The target was Ribonuclease N1.

Target sequence: MARMAAIALLTVSAIGGPAHGYTRPYTPPESSTSTNREQASPTSVIPLSSLPVQAQDVHRRVLSGGPFRYRKDGDVFGNRERLLPRQTRGYYREYTVATPGERSRGARRLVCGGLLVKSPETCFYTADHYQSFQKIDPRR

Starting binder sequence: QPPMTKEEIEDAGEEVARLYGVLQKMKKEPEEEVSYELVLERMERLISAIKESSPQAREHKKEAEKIYKQVKELYEKAKQ

Predicted complex (target, then binder):
């Protein structure tokens, strides 16, 4: 199956203006730790083991390729509000994290990004329906 | 275009290594769902961004081109 992906320049566009804006010609994915100015963009890291057990379960299911409980699990996440690091469309996928006692999908999500769906480069957790994210450290 | 800084050369080398790992996983687990277009697009940008201003940069670019060719071959097979 071929995937149709919007081709977007991955983050090379750190443009500081035409005359002064030579940025590095290559910008790696958001896996780089940056200690540049701590702007208002919280990229806090949270251990996987400290998340609700339902989130830990969804993370395991991502690595195994499912099964998933909800129809929209694994759908492309567009990152339209750009709260996550910029990436080409198709890089991020969303997954529902069940909320105990909730009849709806609730507000908890896992969003994972990568080139290999079952081996994501990064995952993020939101408890507020994509209004804020915490970066997951899967090793802890 | 100015030549690459030392930091830029190192970052390119790290990305080449990551993409090499992706290629190896694609070979080992051919049933894994792969976003081939994303991989190829990322590699095209990387190859285009590497200026051959040093032996190290030239080596990174050559390695990236080798990986790119192999990913394209896998993609063409997957389309059949």
């Amino acid at each position: 199956m071929a995937r149709m992906a919007a081709i977007a320049l991955l983050t090379v566009s750190a443009i500081g203006g035409p005359a002064h804006g030579y940025t590095r010609p290559y910008t790696p994915p958001e896996s780089s730790t940056s200690t540049n100015r701590e702007q208002a963009s919280p990229t806090s890291v949270i251990p996987l083991s400290s998340l609700p057990v339902q989130a830990q379960d969804v993370h395991r299911r991502v690595l195994s390729g499912g099964p998933f409980r909800y129809r929209k699990d694994g759908d492309v996440f567009g990152n339209r509000e750009r709260l996550l690091p910029r990436q080409t469309r198709g890089y991020y996928r969303e997954y529902t994290v069940a909320t105990p006692g909730e009849r709806s999908r609730g507000a908890r999500r896992l969003v994972c990004g990568g080139l290999l769906v079952k081996s994501p480069e990064t995952c993020f957790y939101t408890a507020d329906h994509y209004q804020s994210f915490q970066k997951i450290d899967p090793r802890r | 275009q100015p030549p690459m800084t030392k930091e830029e050369i190192e970052d390119a080398g790290e990305e080449v290594a990551r993409l090499y790992g992706v290629l190896q996983k694609m070979k080992k687990e051919p049933e894994e769902e792969v976003s081939y277009e994303l991989v190829l697009e990322r590699m095209e940008r990387l190859i285009s961004a590497i200026k051959e201003s040093s032996p190290q940069a030239r080596e990174h670019k050559k390695e990236a081109e080798k990986i790119y060719k192999q990913v394209k071959e896998l993609y063409e097979k997957a389309k059949q």

All structures and effects on binding were computed, not measured, with each outcome reflecting how a predicted interface was judged.

## Design 1: S35W

Following S35W, predicted affinity decreased relative to the baseline, the best design so far, which here was the starting binder. The change replaced a small hydroxyl side chain in helix 2 with a bulky indole. Neither binder was placed reliably on the target, so no contact could account for the loss, and Ser35 was kept.

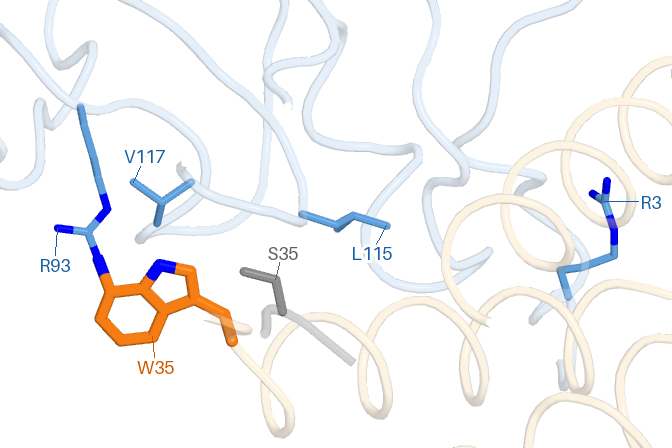
S35W with target Arg3, Arg93, Leu115 and Val117, showing the old side chain in gray, the new one in orange and target residues in blue. In every panel, a dashed line is a polar contact in that particular model; the description keeps to bonds found in a majority of the models.

## Design 2: L38F

The L38F variant's affinity was predicted to sink below the baseline. Position 38 in binder helix 2 stayed hydrophobic but gained a larger, flat ring, which suggested that hydrophobicity alone was not enough there. The binding mode was uncertain before and after, and the change was dropped.

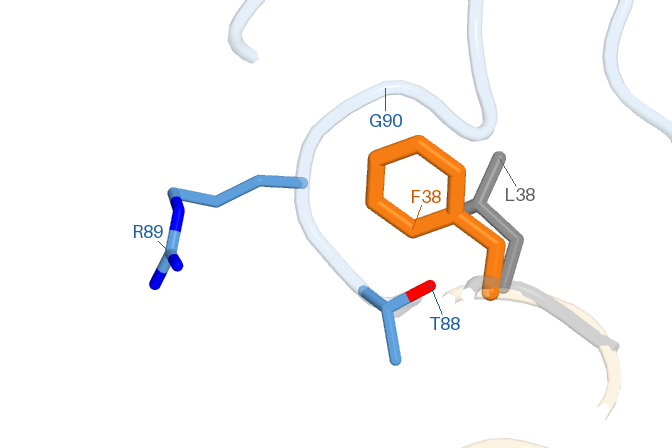
L38F with target Thr88, Arg89 and Gly90, the old binder overlaid on the new pose.

## Design 3: E8W

The E8W variant showed poorer predicted binding than the baseline. Binder helix 1 lost a negative charge and gained a large aromatic surface, but this did not settle the binder on the target. No dependable contacts explained the decline, and Glu8 stayed.

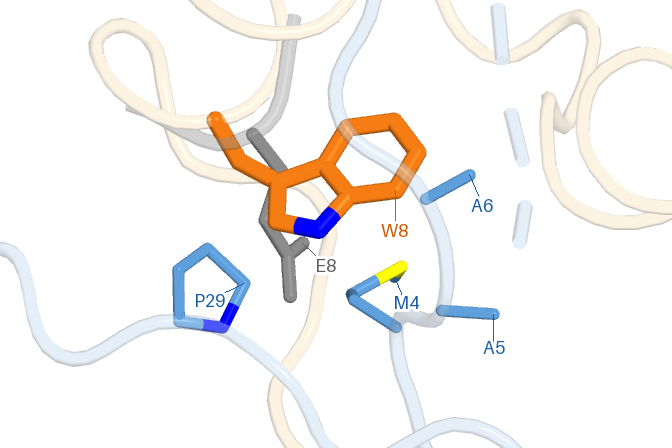
E8W with target Met4, Ala5, Ala6 and Pro29.

## Design 4: D11E and V34E

With D11E and V34E in the binder, computed binding worsened. The first change lengthened an acidic side chain in helix 1, and the second put a carboxylate in place of a compact nonpolar group in helix 2. The pose remained unresolved and the pairing did not separate their effects. Neither was carried forward.

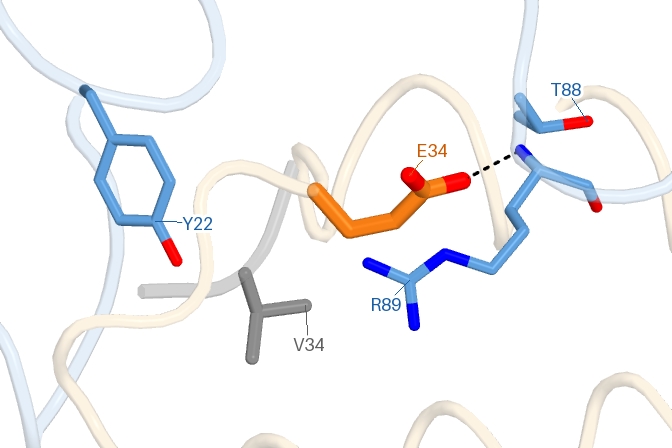
V34E, one of the paired changes, with target Tyr22, Thr88 and Arg89.

## Design 5: S35F

The modelled affinity of the S35F variant came out behind the baseline, and the change was discarded. Phenylalanine, like tryptophan, replaced the binder's serine hydroxyl with an aromatic group. The two losses suggested a preference for a small or hydroxyl-bearing residue here, although there was no trustworthy pose to confirm it.

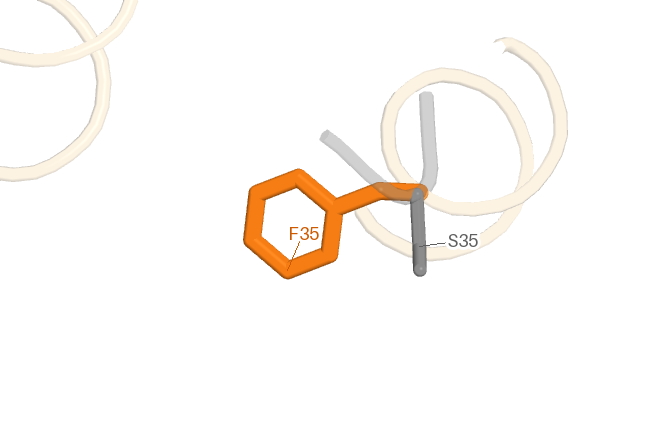
S35F, with no target residue near enough to be drawn.

## Design 6: L38Q

The L38Q variant's predicted affinity appeared lower than the baseline's. Glutamine brought a polar amide of roughly leucine's size into binder helix 2, and the placement stayed uncertain. Since phenylalanine had also lost, leucine may have suited the position through both its shape and its nonpolar character. It was retained.

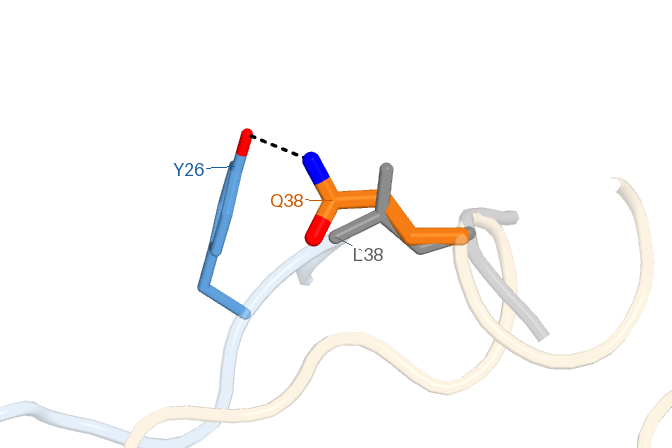
L38Q with target Tyr26.

## Design 7: L38H and A49H

After L38H and A49H, expected affinity decreased from the baseline. Both changes put a polar imidazole in place of an aliphatic side chain in binder helix 2, and no clear binding mode emerged. The result agreed with the earlier losses on replacing Leu38, but A49H could also have contributed. Both were set aside.

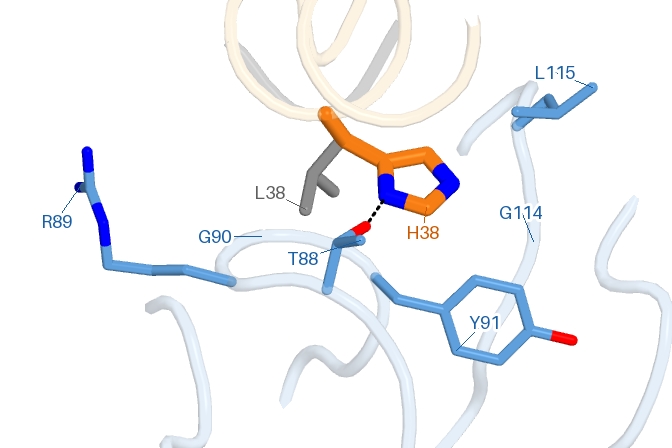
L38H with target Thr88, Arg89, Gly90, Tyr91, Gly114 and Leu115.

## Design 8: R18T

The R18T variant's affinity was predicted to stay about level with the baseline. Binder helix 1 exchanged a long, positive side chain for a short, neutral one. The charge seemed to matter little while the binder had no defined position on the target, and the change was not adopted.

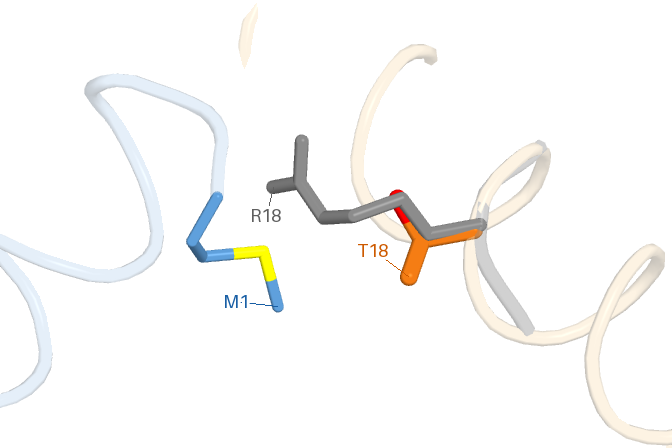
R18T with target Met1.

## Design 9: R42D

The R42D variant showed poorer modelled binding than the baseline. This change reversed a charge in binder helix 2 and shortened the side chain considerably. Either the charge or the reach of arginine may have mattered, but both poses were too uncertain to identify a partner. Arg42 was kept.

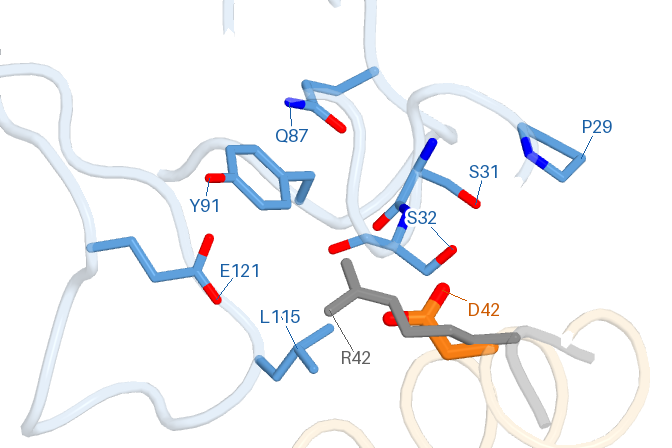
R42D with target residues including Gln87, Tyr91, Leu115 and Glu121.

## Design 10: A78F

With A78F, computed binding held roughly steady. A methyl group near the end of binder helix 3 became a large aromatic side chain. The added hydrophobic surface produced no reliable interface, and the baseline stood.

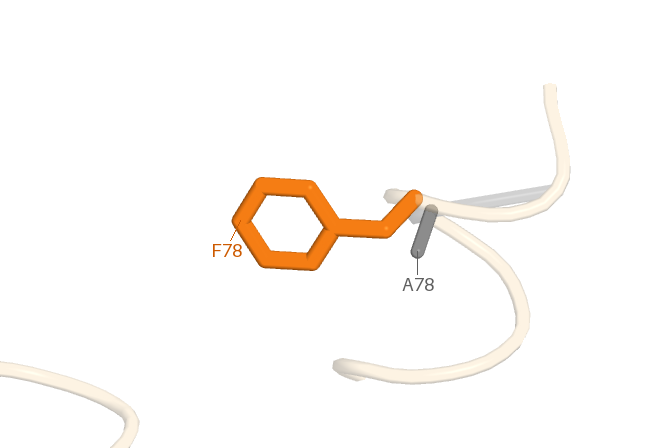
A78F, with no target residue within drawing distance.

## Design 11: R45L

Set against the baseline, the R45L variant's predicted affinity came out about even. Leucine removed a positive charge from binder helix 2 while remaining well suited to a helix. Contacts could not be assigned with confidence to either residue, and the change was not taken up.

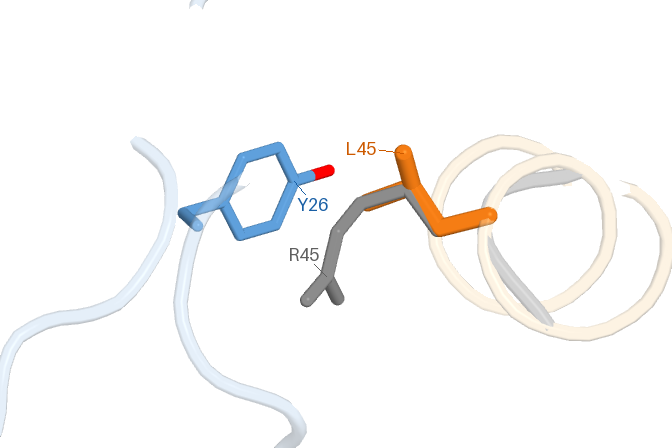
R45L with target Tyr26.

## Design 12: R45G

The R45G variant's modelled affinity seemed much the same as the baseline's. Glycine, which generally destabilizes helices, removed the side chain altogether. With arginine, leucine and glycine performing alike, binder position 45 appeared to contribute little in this still poorly defined complex. The baseline was unchanged.

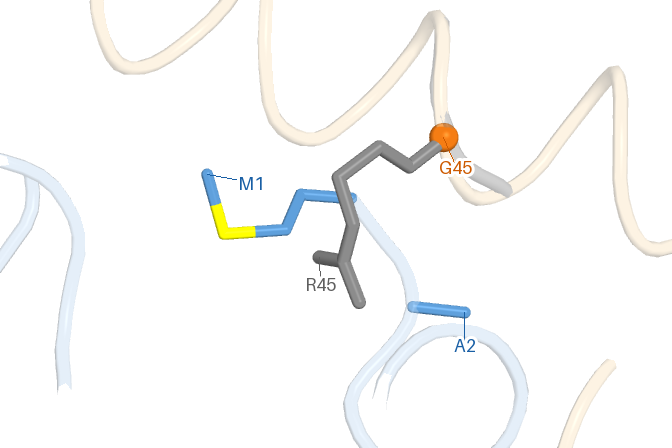
R45G with target Met1 and Ala2.

## Design 13: E15I

Following E15I, predicted affinity decreased against the baseline. A flexible acidic residue in binder helix 1 became a hydrophobic, beta-branched one. The lost charge or the stiffer shape could have been responsible, but no credible pose distinguished the two. Glu15 remained.

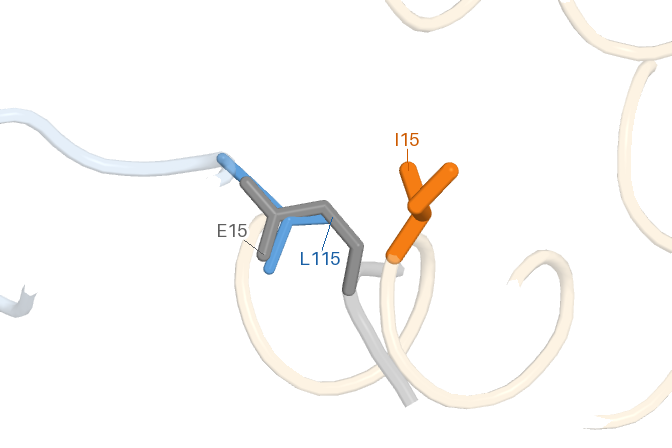
E15I with target Leu115.

## Design 14: V34E

The affinity of the variant carrying V34E alone was predicted to fall below the baseline, and the change was rejected. It was thus unfavorable even without D11E. The binder's placement was again ambiguous, so a poor fit for a longer, negative side chain at its position 34 remained an inference.

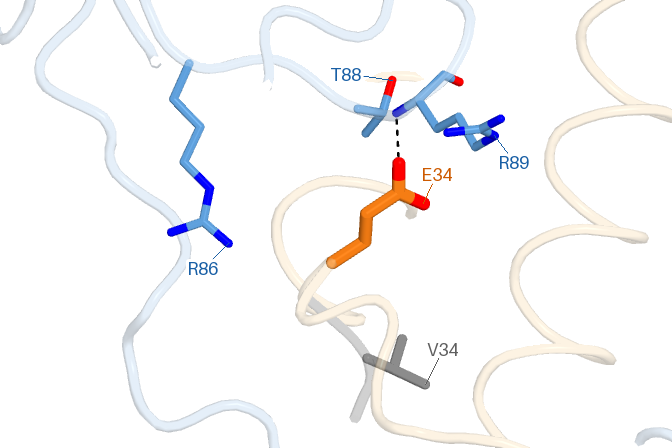
V34E with target Arg86, Thr88 and Arg89.

## Design 15: E7Q and E59P

The variant with E7Q and E59P showed better predicted binding and became the baseline. Each change removed a negative charge from the binder, one through an amide in helix 1 and the other through a backbone-constraining proline in helix 3.

The previous baseline had no reliable pose, and neither Gln7 nor Pro59 touched the target consistently, so contacts did not explain the gain. An indirect effect through net charge or helix geometry was possible, but neither change could be credited individually.

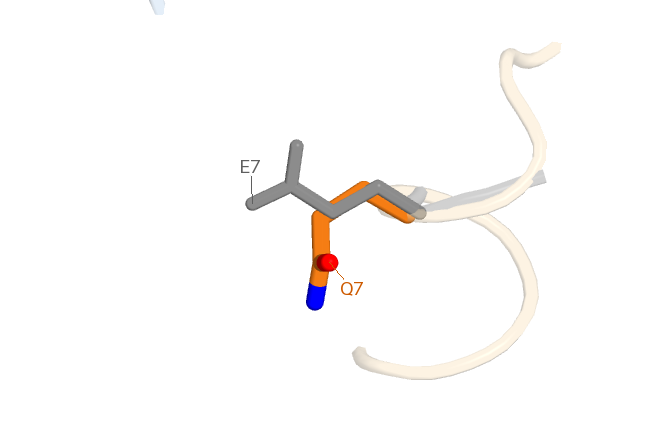
E7Q, with no target residue close enough to be shown.

## Design 16: V34T

With V34T, computed binding improved greatly over the baseline. Binder Val34, in helix 2, had rested against target Leu116, whereas Thr34 lay against target Gly90 in a shifted pose. Binder Met26 and Glu31 now packed against target Leu116, and binder Glu29 formed a salt bridge with target Lys118. The hydrogen bond from binder Arg18 to the backbone of target Arg24 was lost, as was the salt bridge between binder Glu33 and target Arg93.

Threonine kept valine's compact, branched shape while replacing a methyl with a hydroxyl. Given the earlier loss with glutamate, the position seemed to favor polarity in a small, uncharged form. Much of the gain may have come from the rearrangement, which gave the hydrophobic target Leu116 new partners and paired the nearby lysine with an acid. V34T was carried forward.

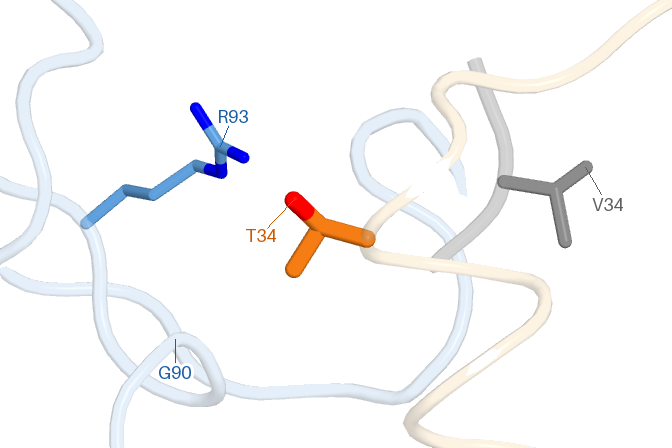
V34T with target Gly90 and Arg93, the old binder overlaid on the new pose.

## Design 17: E31Q

The predicted affinity of the E31Q variant came out ahead of the baseline, and the change was kept. This binder loop residue packed against target Leu116 both as glutamate and as glutamine. The pose moved again: binder Glu32 gave up its salt bridge with target Arg93 and lay against target Val117, while binder Ser35 came into contact with target Leu116.

A neutral amide is generally less costly to shield from water than a carboxylate, so glutamine may have suited this hydrophobic patch better. As in the preceding design, added packing around the target loop apparently outweighed a lost salt bridge.

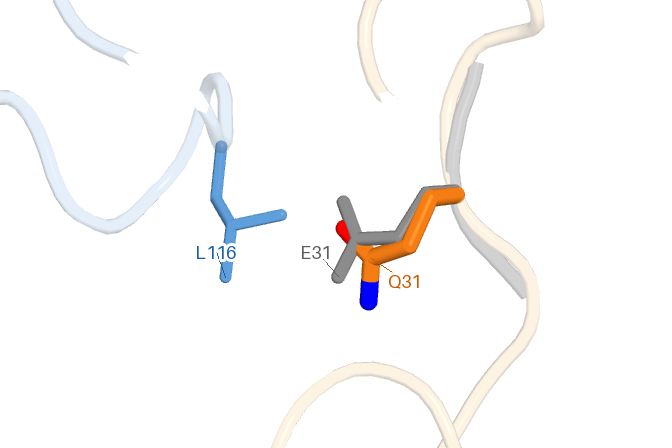
E31Q with target Leu116, the old binder overlaid on the new pose.

## The final design and the target's preferences

The best design overall combined E7Q, E31Q, V34T and E59P. Its predicted binding was far better than that of the starting binder, and its interface was modelled with confidence.

Final binder sequence: QPPMTKQEIEDAGEEVARLYGVLQKMKKEPQEETSYELVLERMERLISAIKESSPQARPHKKEAEKIYKQVKELYEKAKQ

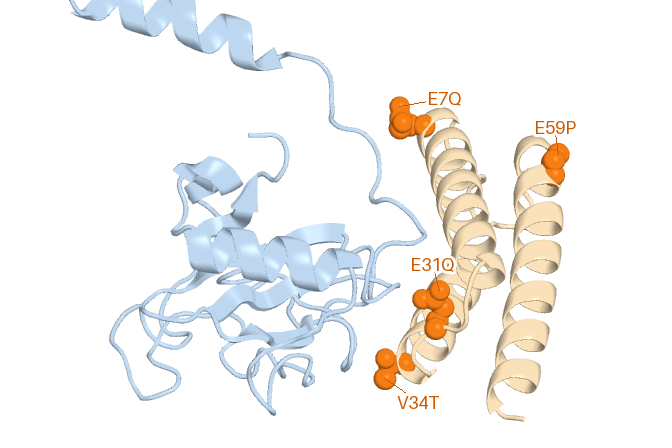
The whole final complex, with the target in pale blue, the binder in pale orange and side chains that differ from the start as orange spheres.

The predictions favored a binder that wrapped the target's hydrophobic loop of Leu115, Leu116 and Val117. Binder Val22, Lys25, Met26, Gln31 and Ser35 surrounded target Leu116, binder Leu38, Val39 and Arg42 covered target Leu115, and binder Glu32 met target Val117. Binder Leu38 also reached target Thr88, Gly90 and Tyr91. At a separate target loop, binder Glu8 lay against Pro25, and binder Glu15 and Leu46 against Tyr26.

Polar contacts complemented this packing. Binder Glu29 and Arg42 formed salt bridges with target Lys118 and Glu121, respectively. Hydrogen bonds joined binder Lys25 to target Ser119, binder Thr34 to target Arg93, binder Ser35 to the backbone of target Leu115, and binder Glu41 to target Thr88.

On the binder, the predictions therefore favored a neutral amide at position 31, small hydroxyl side chains at 34 and 35, leucine at 38 and a long, positive residue at 42. The final contacts also supported an acid at 29 and nonpolar residues at 22, 26, 39 and 46, though these were never varied. Gln7 and Pro59 were supported only as a pair. The changes to avoid, all assessed in the starting binder with its uncertain pose, were glutamate at 34, large aromatics at 35, phenylalanine or polar residues at 38, aspartate at 42, tryptophan at 8 and isoleucine at 15.